User: This site on acyl-CoA thioesterase-1 poses a mixed chemical problem. Greasy prolines and tyrosines sit beside positively charged arginine and lysine, and loops expose backbone that wants hydrogen-bond partners. A binder has to satisfy all three at once. Here are the sequences.
Target, acyl-CoA thioesterase-1 from Oceanospirillales: MQKPIAKQRNHPWWRQWILYFGLPLMILAYTYSCSVASTPESLPQEGNILVLGDSLSAAYGIAPESGWVALLQTHLQEFGYAHQVVNASISGETTGGGLVRLPALLRQHRPVLVLVELGGNDGLRGLPPVAIRNNLAQILQLTQEAGAQAMLLGIYLPPNYGEIYTQKFANIYPELANQYDVPVIPFILAGIADQPESGLMQEDGIHPTQDAQPKILDNIWPHLHMLLP
Starting binder, a minibinder of 83 residues: MTEEQIKKARKVLKEMKEEAKEEGESFLGVFPEVLQEMTKEEAEFFKKYFEYLENKGDFELLDKDEIEILKDWVEEKLKKLDE

Structure prediction before any mutation:
């Protein structure tokens, strides 16, 4: 399987030549002012990918080697990447708990990328959306200050939490991704939790089955693969 | 709402928040259970109080998002009671 067409992503210098020679100075200044898209820099050729998550990443109720995080490590190796996945996920973890642990994890593992999969337990407990948002923002800030890239892995809450709460919760992830210029997957359980009768959720209706884990990875991999060298 | 109704609602709200905190819970986490047991008259009272807070911009005890969420929950309860 060939990667998507990604040629020319490493040649921004030729665009500067075209703009300088082919455009008025005002148009060049306008392009700099209106250009919001800088291609995210590729990750280094090696380094740790830290997963800071909750039960969805801690393989709750399934064999650990079957969890999507373990499958990611295998997938990286199959594609010839040298990166190592460090799973620091804890079942039941909140954004506040993850925030408290993050500085030590950054020092210990010195990751090149942090996958942030938190907020679900906060939402299930009814924490105010602003509190959840502030904790995730601080996680992104600390990650970027440590020189690592971050990616947000979002979820939706069950609809019985009401339209306003669930909408405000779900919006946290894309809003923060835009604010901090990081990749986001708004709903990592797409095709899983949103398909009743799929059999891909455990009996609690909250946690995915073992059979769901490859689909979770499929939701994440295209976005993560774009960051890989 | 009268000044006395506002004072009563504020006191009740503060007491609910303190009780939630003592149990290690958030106010939004406990309010649905409280709302489940409210009478129609009690739910209408809190709907008016949350509207009052929003109109006055009084966000000392509840922020703007919390007020919107709580109004939505109370309105849904009242809608079900009218069915």
């Amino acid at each position: 399987m060939q990667k998507p067409i990604a040629k020319q992503r490493n040649h921004p210098w030729w665009r500067q030549w075209i703009l300088y020679f082919g455009l008025p100075l005002m148009i060049l200044a306008y392009t700099y002012s209106c250009s919001v898209a800088s291609t995210p820099e590729s990750l280094p050729q090696e380094g740790n990918i830290l997963v800071l998550g909750d039960s969805l990443s801690a393989a709750y109720g399934i064999a650990p080697e079957s969890g999507w995080v373990a499958l990611l490590q295998t997938h990286l190796q199959e594609f010839g990447y040298a990166h190592q996945v460090v799973n620091a996920s804890i079942s039941g973890e909140t954004t506040g708990g993850g925030l408290v642990r993050l500085p030590a994890l950054l020092r210990q593992h010195r990751p090149v990328l942090v996958l942030v999969e938190l907020g679900g337990n906060d939402g299930l407990r009814g924490l105010p959306p602003v509190a959840i948002r502030n904790n995730l923002a601080q996680i992104l800030q600390l990650t970027q200050e440590a020189g690592a890239q971050a990616m947000l892995l979002g979820i939706y809450l069950p609809p019985n939490y009401g339209e306003i709460y669930t909408q405000k919760f779900a919006n946290i992830y894309p809003e923060l991704a835009n604010q901090y210029d990081v990749p986001v997957i708004p709903f990592i359980l797409a095709g899983i939790a949103d398909q009743p009768e799929s059999g891909l959720m455990q009996e609690d209706g909250i946690h995915p089955t073992q059979d769901a884990q490859p689909k979770i990875l499929d939701n994440i991999w295209p976005h993560l693969h774009m960051l890989l060298p | 709402m009268t000044e006395e109704q506002i004072k009563k609602a504020r006191k009740v709200l503060k007491e609910m928040k303190e009780e939630a905190k003592e149990e290690g819970e958030s106010f939004l986490g406990v309010f649905p259970e409280v709302l489940q047991e409210m009478t129609k008259e009690e739910a209408e009272f809190f709907k008016k109080y949350f509207e009052y807070l929003e109109n006055k911009g009084d966000f000392e005890l509840l922020d703007k998002d919390e007020i919107e969420i709580l109004k939505d929950w109370v309105e849904e309860k009242l809608k079900k009671l009218d069915e």
How does the starting design meet the site?

Reply: Structures and binding effects alike are computed here: presumably reasonable guesses from a structure model, with nothing measured. In the modelled start, the binder's loop at G24 and S26 hydrogen-bonds around the target's R125 and G126, and L28 packs on the target's G126 and Y165. The binder's last helix does the rest. D65 and E68 form salt bridges with the target's K168, E66 lies against P128, I69 covers P129 and Y165, and D72 and W73 hydrogen-bond to the backbone of I164 and Y161.

User: Trial 1 is D65E on the binder's last helix. The acid stays but gains length. Does K168 on the target care?

Reply: D65E comes out behind in the prediction, so the start remains the running best. D65 packs on the target's K168 and pairs with its charge. For E65 the model offers no placement worth trusting, so the contacts can't say why the longer acid does less well.

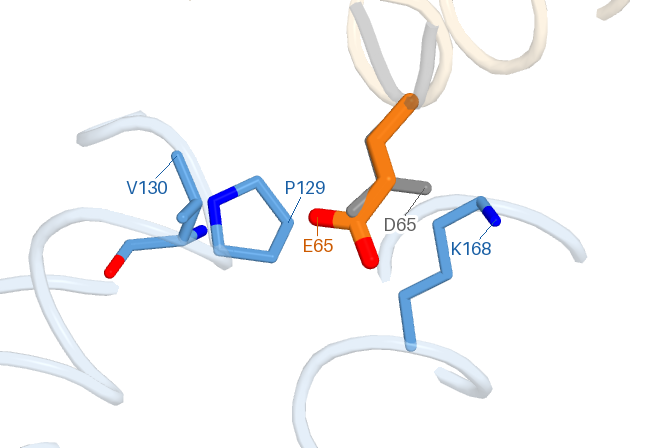
Close-up of D65E, with the old side chain in gray, the new one in orange and the target's P129, V130 and K168 in blue. Only one of the repeated predictions is pictured each time, with dashes for its possible hydrogen bonds; the text goes by what most predictions agree on, which may be fewer bonds.

User: Trial 2 moves one residue along that helix, to E66D. Here the acid gets shorter. What happens against the target's P128?

Reply: The change is predicted to be deleterious, and the running best stands. E66 rests against the target's P128. D66 has no reliable modelled position, but a plausible reason is reach: a shorter side chain has less to lay against the proline.

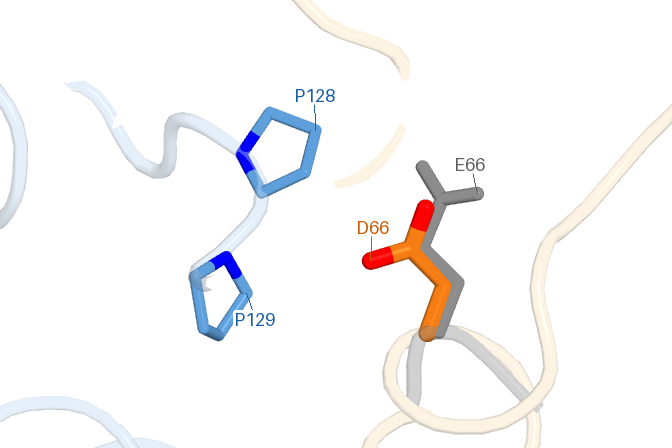
Close-up of E66D beside the target's P128 and P129.

User: Trial 3 is E66L. Proline is nonpolar, so does a greasy side chain suit P128 better than an acid?

Reply: E66L is predicted to diminish binding, and it is not kept. L66 is about as large as E66 and could in principle cover the target's P128, yet the model doesn't place it with confidence. The known contacts show no charged partner for E66, so they leave this result unexplained.

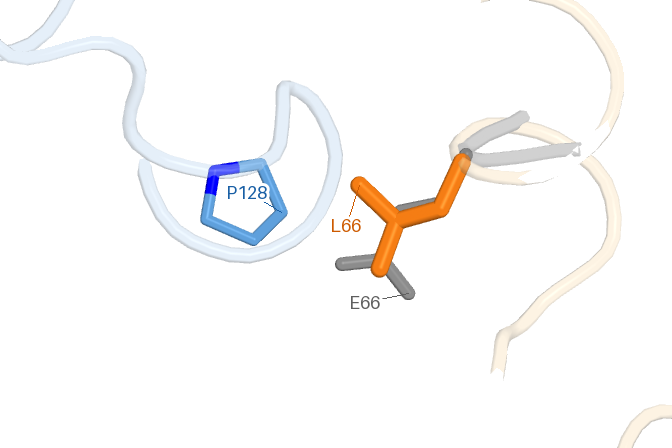
Close-up of E66L beside the target's P128.

User: Trial 4 goes to the binder's loop with S26P. S26 hydrogen-bonds to the target's backbone at R125 and G126, and proline's side chain can't do that. Is the trade worthwhile?

Reply: S26P comes out far ahead in the prediction and becomes the running best. The side chain's hydrogen bonds go, but P26 packs on the target's R125, G126 and L127, where S26 packed on L127 alone. The likely reason is that a nonpolar side chain suits this surface better than a small polar one. The whole pose also shifts, so contact at this one position may not be the full story.

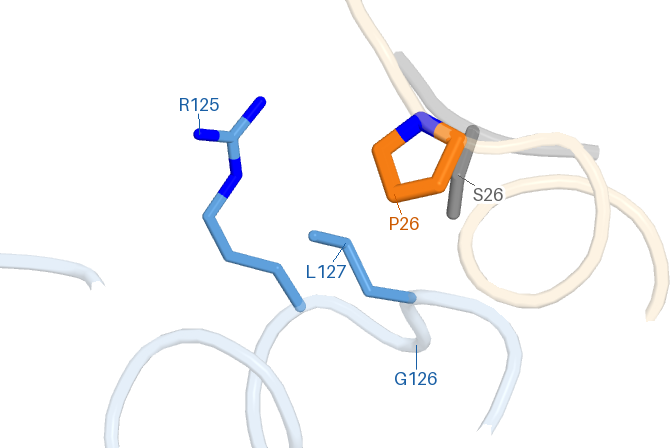
Close-up of S26P against the target's R125, G126 and L127.

User: With P26 in place, trial 5 makes two changes on the last helix, E68A+I69Q. One removes a charge, the other swaps a greasy side chain for a polar one. What do they do?

Reply: Together they are predicted to be strongly deleterious, so both are dropped. E68 holds a salt bridge with the target's K168, while I69 packs on P129, Y165 and K168. Alanine can't carry the charge and glutamine is a poorer match for nonpolar surface, which probably hurts. Neither new side chain is placed reliably, and the trial can't divide the blame between them.

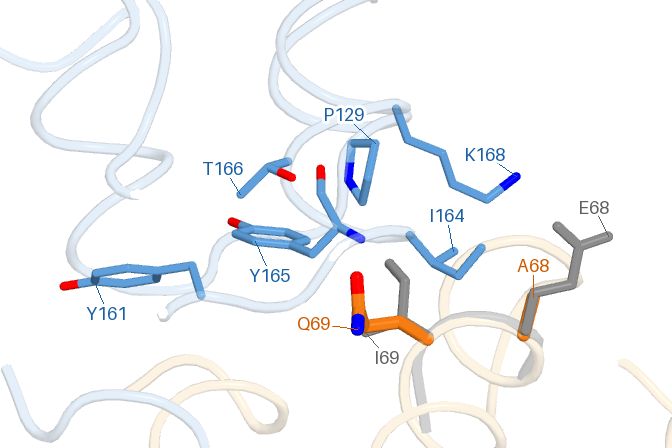
Close-up of E68A and I69Q near the target's P129, Y161, I164, Y165, T166 and K168.

User: Trial 6 brings back D65E, now alongside P26. Does the new background change the answer?

Reply: D65E again comes out behind, and D65 stays. This time E65 has a clear position: it packs on the target's K168 and hydrogen-bonds to the backbone of V130, though the salt bridge D65 made with K168 is no longer seen. That is one contact gained and one lost in a shifted pose, and the contacts alone don't settle why the balance is unfavorable.

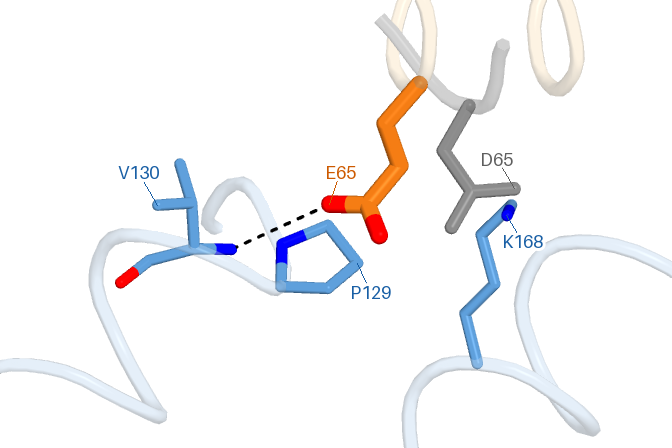
Close-up of D65E with the target's P129, V130 and K168.

User: Trial 7 is P32F, on the binder's second helix. P32 has no steady contact with the target. Can a large aromatic side chain find one?

Reply: It can, and P32F is predicted to be beneficial, so it joins P26 in the running best. F32 packs on the target's Y161, a natural match of aromatic with aromatic. The shift has costs: L28 leaves G126 and Y165 for P128, and E66 loses its contact with P128. The new aromatic contact probably outweighs them.

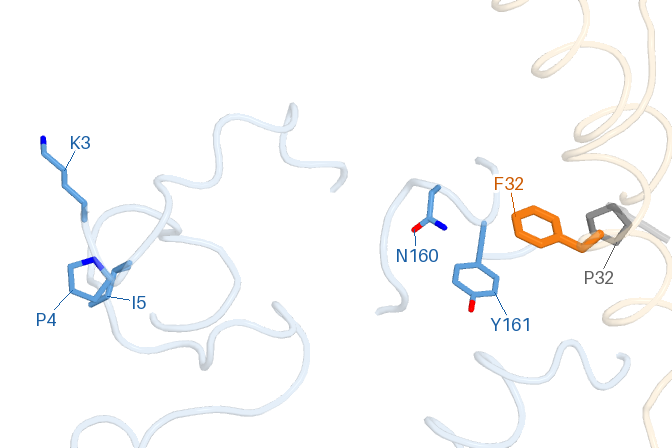
Close-up of P32F near the target's K3, P4, I5, N160 and Y161.

User: Trial 8 tests L28D on the same helix. L28 now packs on the target's P128. What does a negative charge do there?

Reply: L28D comes out far behind in the prediction and is not carried forward. D28 makes only fleeting contact with the target's G126 and P128. A small charged side chain is a poor substitute for leucine against proline, which likely explains much of the loss.

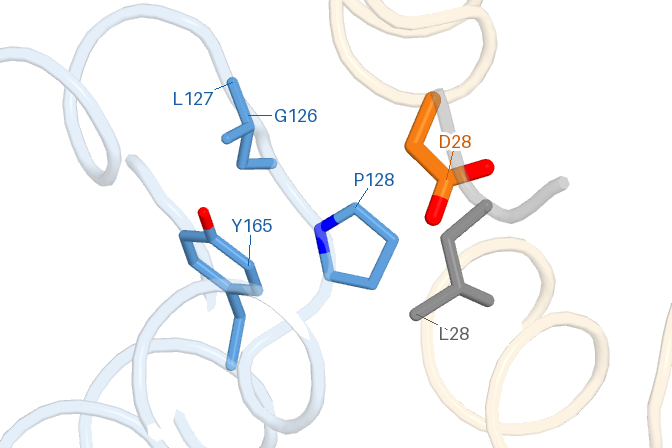
Close-up of L28D with the target's G126, L127, P128 and Y165.

User: Trial 9 pairs E25R in the loop with D65H on the last helix. Both residues being replaced are acids. How does the pair fare?

Reply: The pair is predicted to diminish binding by a large margin, so E25 and D65 stay. Each acid forms a salt bridge with the target, E25 with R125 and D65 with K168. Replacing E25 with arginine sets positive against positive, and histidine is at best a weak stand-in for an acid. Neither newcomer has a dependable modelled position, and their effects can't be separated.

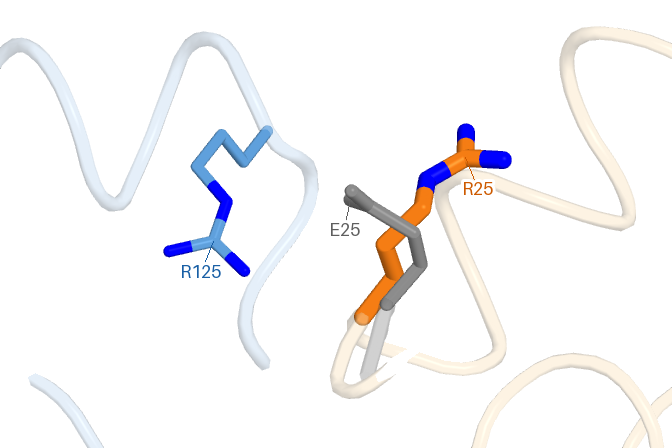
Close-up of E25R beside the target's R125.

User: Trial 10 is F32R+K56E. Arginine is long and can both pack and hydrogen-bond. Is it a fair replacement for phenylalanine?

Reply: The two changes together come out behind, and F32 remains. R32 still packs on the target's Y161 and adds a hydrogen bond to the backbone of N160, but L28 loses its packing on P128. Position 56 has no steady target contact before or after. The lost nonpolar contact may matter more than the new polar one, though K56E keeps this from being a clean test of R32.

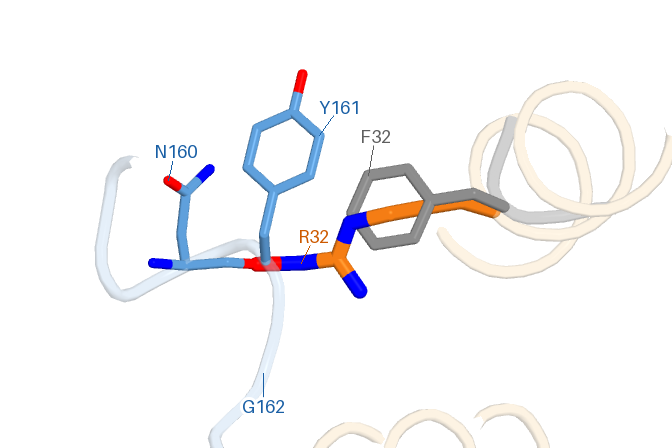
Close-up of F32R with the target's N160, Y161 and G162.

User: Trial 11 returns to the loop with P26D. The target's R125 is right there, so might an acid pair with it?

Reply: No such pairing appears, and P26D is predicted to be strongly deleterious; P26 stays. D26 touches only the target's L127, giving up R125 and G126. Nearby, G24 loses its backbone hydrogen bond to R125 and E25 loses its salt bridge with the same residue. A charged side chain is probably a poor fit for a spot that rewards nonpolar packing.

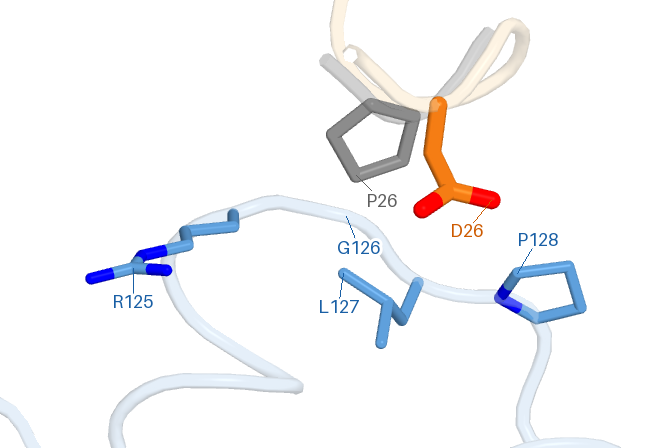
Close-up of P26D with the target's R125, G126, L127 and P128.

User: Trial 12 tries the opposite charge at that position, P26K. Does the sign make a difference?

Reply: Not a helpful one: P26K also comes out far behind in the prediction, and proline is kept. K26 has no trustworthy position in the model. Since either charge is costly here, the simplest inference is that charge itself suits this spot badly, with lysine also facing the like charge of the target's R125.

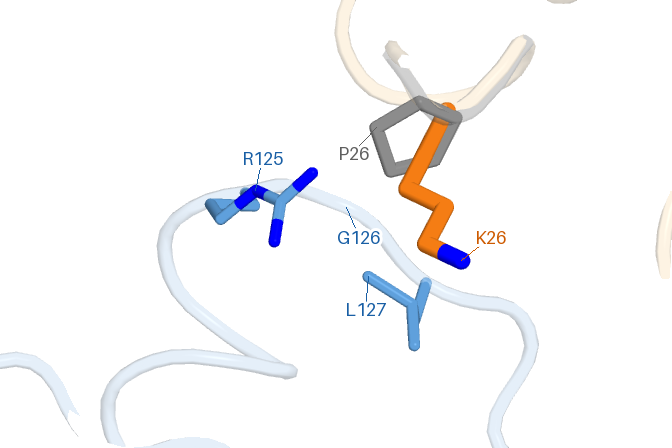
Close-up of P26K beside the target's R125, G126 and L127.

User: Trial 13 combines D65E with E76Q, both on the last helix. D65E has been tried twice without F32 present. What now?

Reply: The combination is predicted to boost binding and becomes the running best, adding E65 and Q76 to P26 and F32. E65 packs on the target's P129, V130 and K168 and hydrogen-bonds to the backbone of V130, while D65 had only its salt bridge with K168. Q76 just grazes G162 and E163. The wider reach of E65 may help in this pose, but F32 and Q76 are both new to the comparison, so the credit can't be assigned to E65 alone.

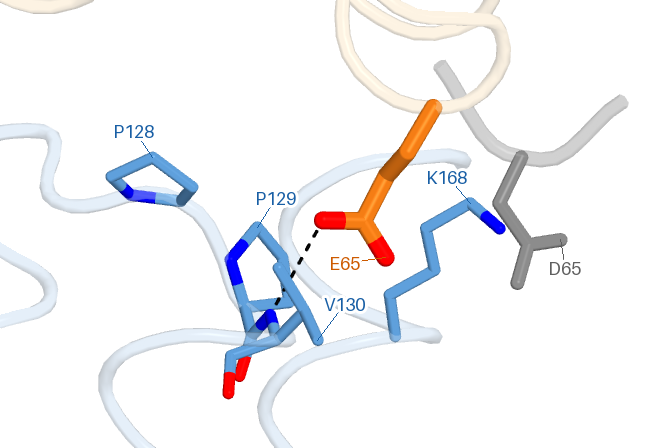
Close-up of D65E with the target's P128, P129, V130 and K168.

User: Trial 14 changes two positions on the second helix, G29P+F32G. One adds a rigid residue, the other removes a side chain. What is the effect?

Reply: The pair is predicted to be strongly deleterious, so G29 and F32 stay. F32 packs on the target's I5, A6 and Y161, and glycine has no side chain to replace that. G29 makes only slight contact, but proline can disturb a helix. Neither replacement is confidently placed, and the two effects remain tangled.

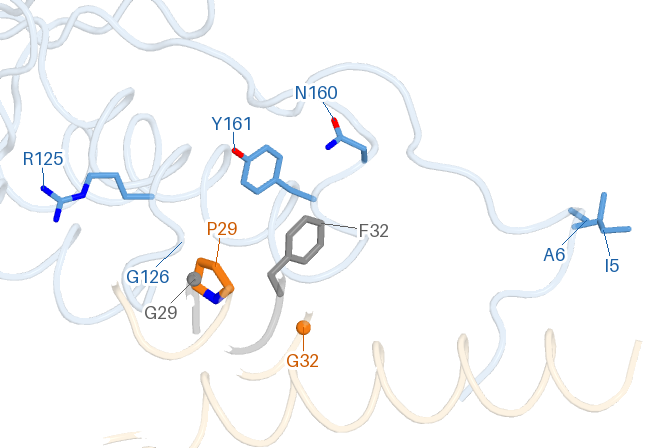
Close-up of G29P and F32G near the target's I5, A6, R125, G126, N160 and Y161.

User: Trial 15 puts arginine at position 32 again, this time as F32R+D72S. What does the prediction say?

Reply: This pair comes out behind, and neither change is kept. R32 packs on the target's Y161 and hydrogen-bonds to the backbone of N160, but contact with I5 and A6 is gone. S72 still packs on I164 yet loses the hydrogen bonds D72 made to the backbone of E163 and I164. Both losses could contribute, in proportions the trial can't reveal.

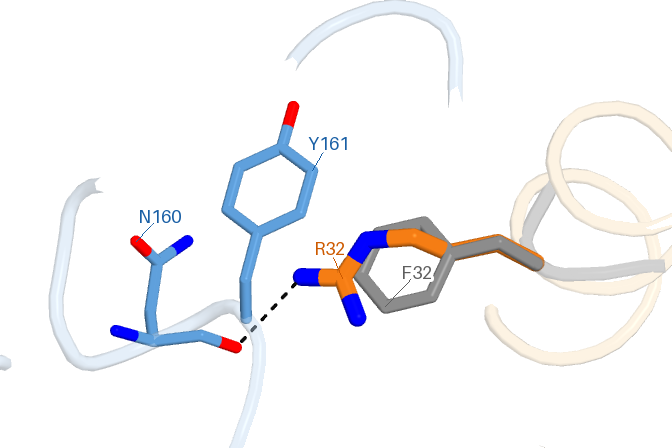
Close-up of F32R with the target's N160 and Y161.

User: Trial 16 is E25I, a single change in the loop. It gives up a charge for a greasy side chain. Does that suit the neighborhood of R125?

Reply: E25I is predicted to be deleterious, and E25 is retained. The salt bridge with the target's R125 disappears, I25 finds no steady contact, and G24 loses its backbone hydrogen bond to R125. L28 picks up packing on G126, apparently too little to compensate. An uncharged side chain simply can't answer the arginine's charge.

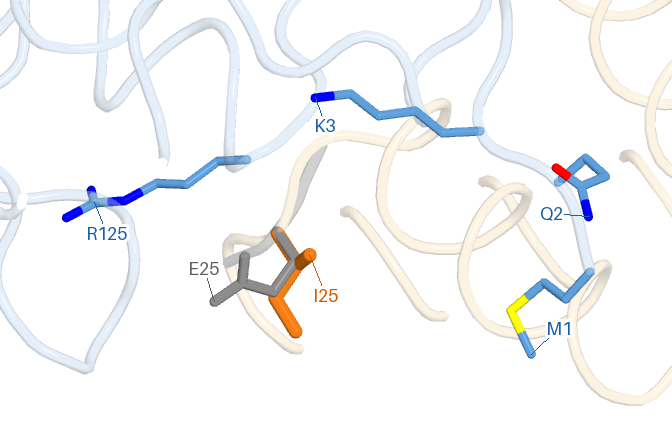
Close-up of E25I near the target's M1, Q2, K3 and R125.

User: Trial 17 is W73S. Serine can still hydrogen-bond, so how much does the tryptophan's bulk matter?

Reply: W73S comes out behind in the prediction, and W73 stays. S73 keeps the hydrogen bond to the backbone of the target's Y161 but loses the packing on Y165. L28 and F32 move onto Y165, and E65 gains a salt bridge with K168, while L28 leaves P128 and E65 leaves the backbone of V130. The missing aromatic bulk is the likeliest cause.

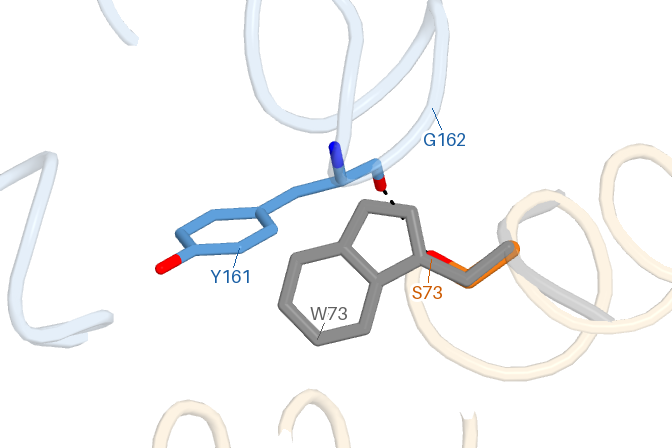
Close-up of W73S with the target's Y161 and G162.

User: Where does that leave the best design?

Reply: The overall best is the one from trial 13, the start plus S26P+P32F+D65E+E76Q. It is predicted to be far ahead of the start, with a confidently modelled interface.
Final binder: MTEEQIKKARKVLKEMKEEAKEEGEPFLGVFFEVLQEMTKEEAEFFKKYFEYLENKGDFELLDKEEIEILKDWVEQKLKKLDE

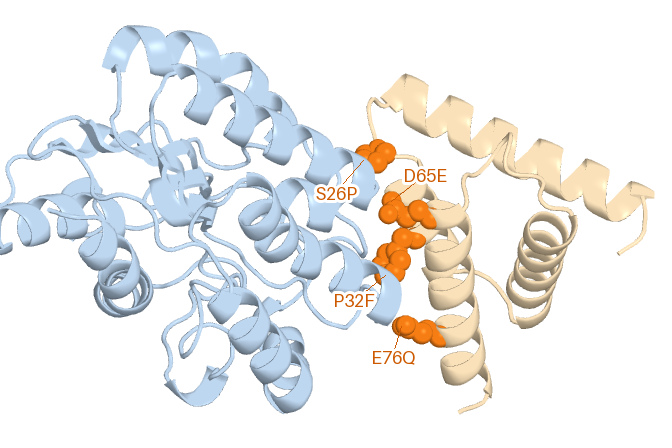
The whole final complex, with the target in pale blue, the binder in pale orange and the changed side chains as orange spheres.

User: What, then, does this target want from a binder?

Reply: The predictions favor nonpolar side chains where the binder meets nonpolar surface. Position 26 wants proline against the target's R125, G126 and L127; serine is weaker and either charge is much worse. Position 28 wants a greasy residue such as leucine, not aspartate. Position 32 favors phenylalanine near I5, A6 and Y161, although arginine and glycine were tested there only alongside other changes.

Acids belong opposite the target's positive charges. E25 answers R125, and isoleucine there is predicted to cost binding. E68 answers K168, and I69 covers P129 and Y165, but those two were only tested together. At position 65 an acid looks suitable, with its best length depending on context: glutamate falls behind twice alone and comes out ahead only with F32 present and Q76 added. E66 is best left as it is, for reasons the contacts don't fully show.

At the far end of the last helix, W73 supplies both aromatic bulk and a hydrogen bond, and serine's hydrogen bond alone is not enough. D72 reaches the exposed backbone of E163 and I164 and seems worth keeping, though its replacement was tested only with F32R. Above all, avoid placing charge on the greasy contacts or removing it from beside R125.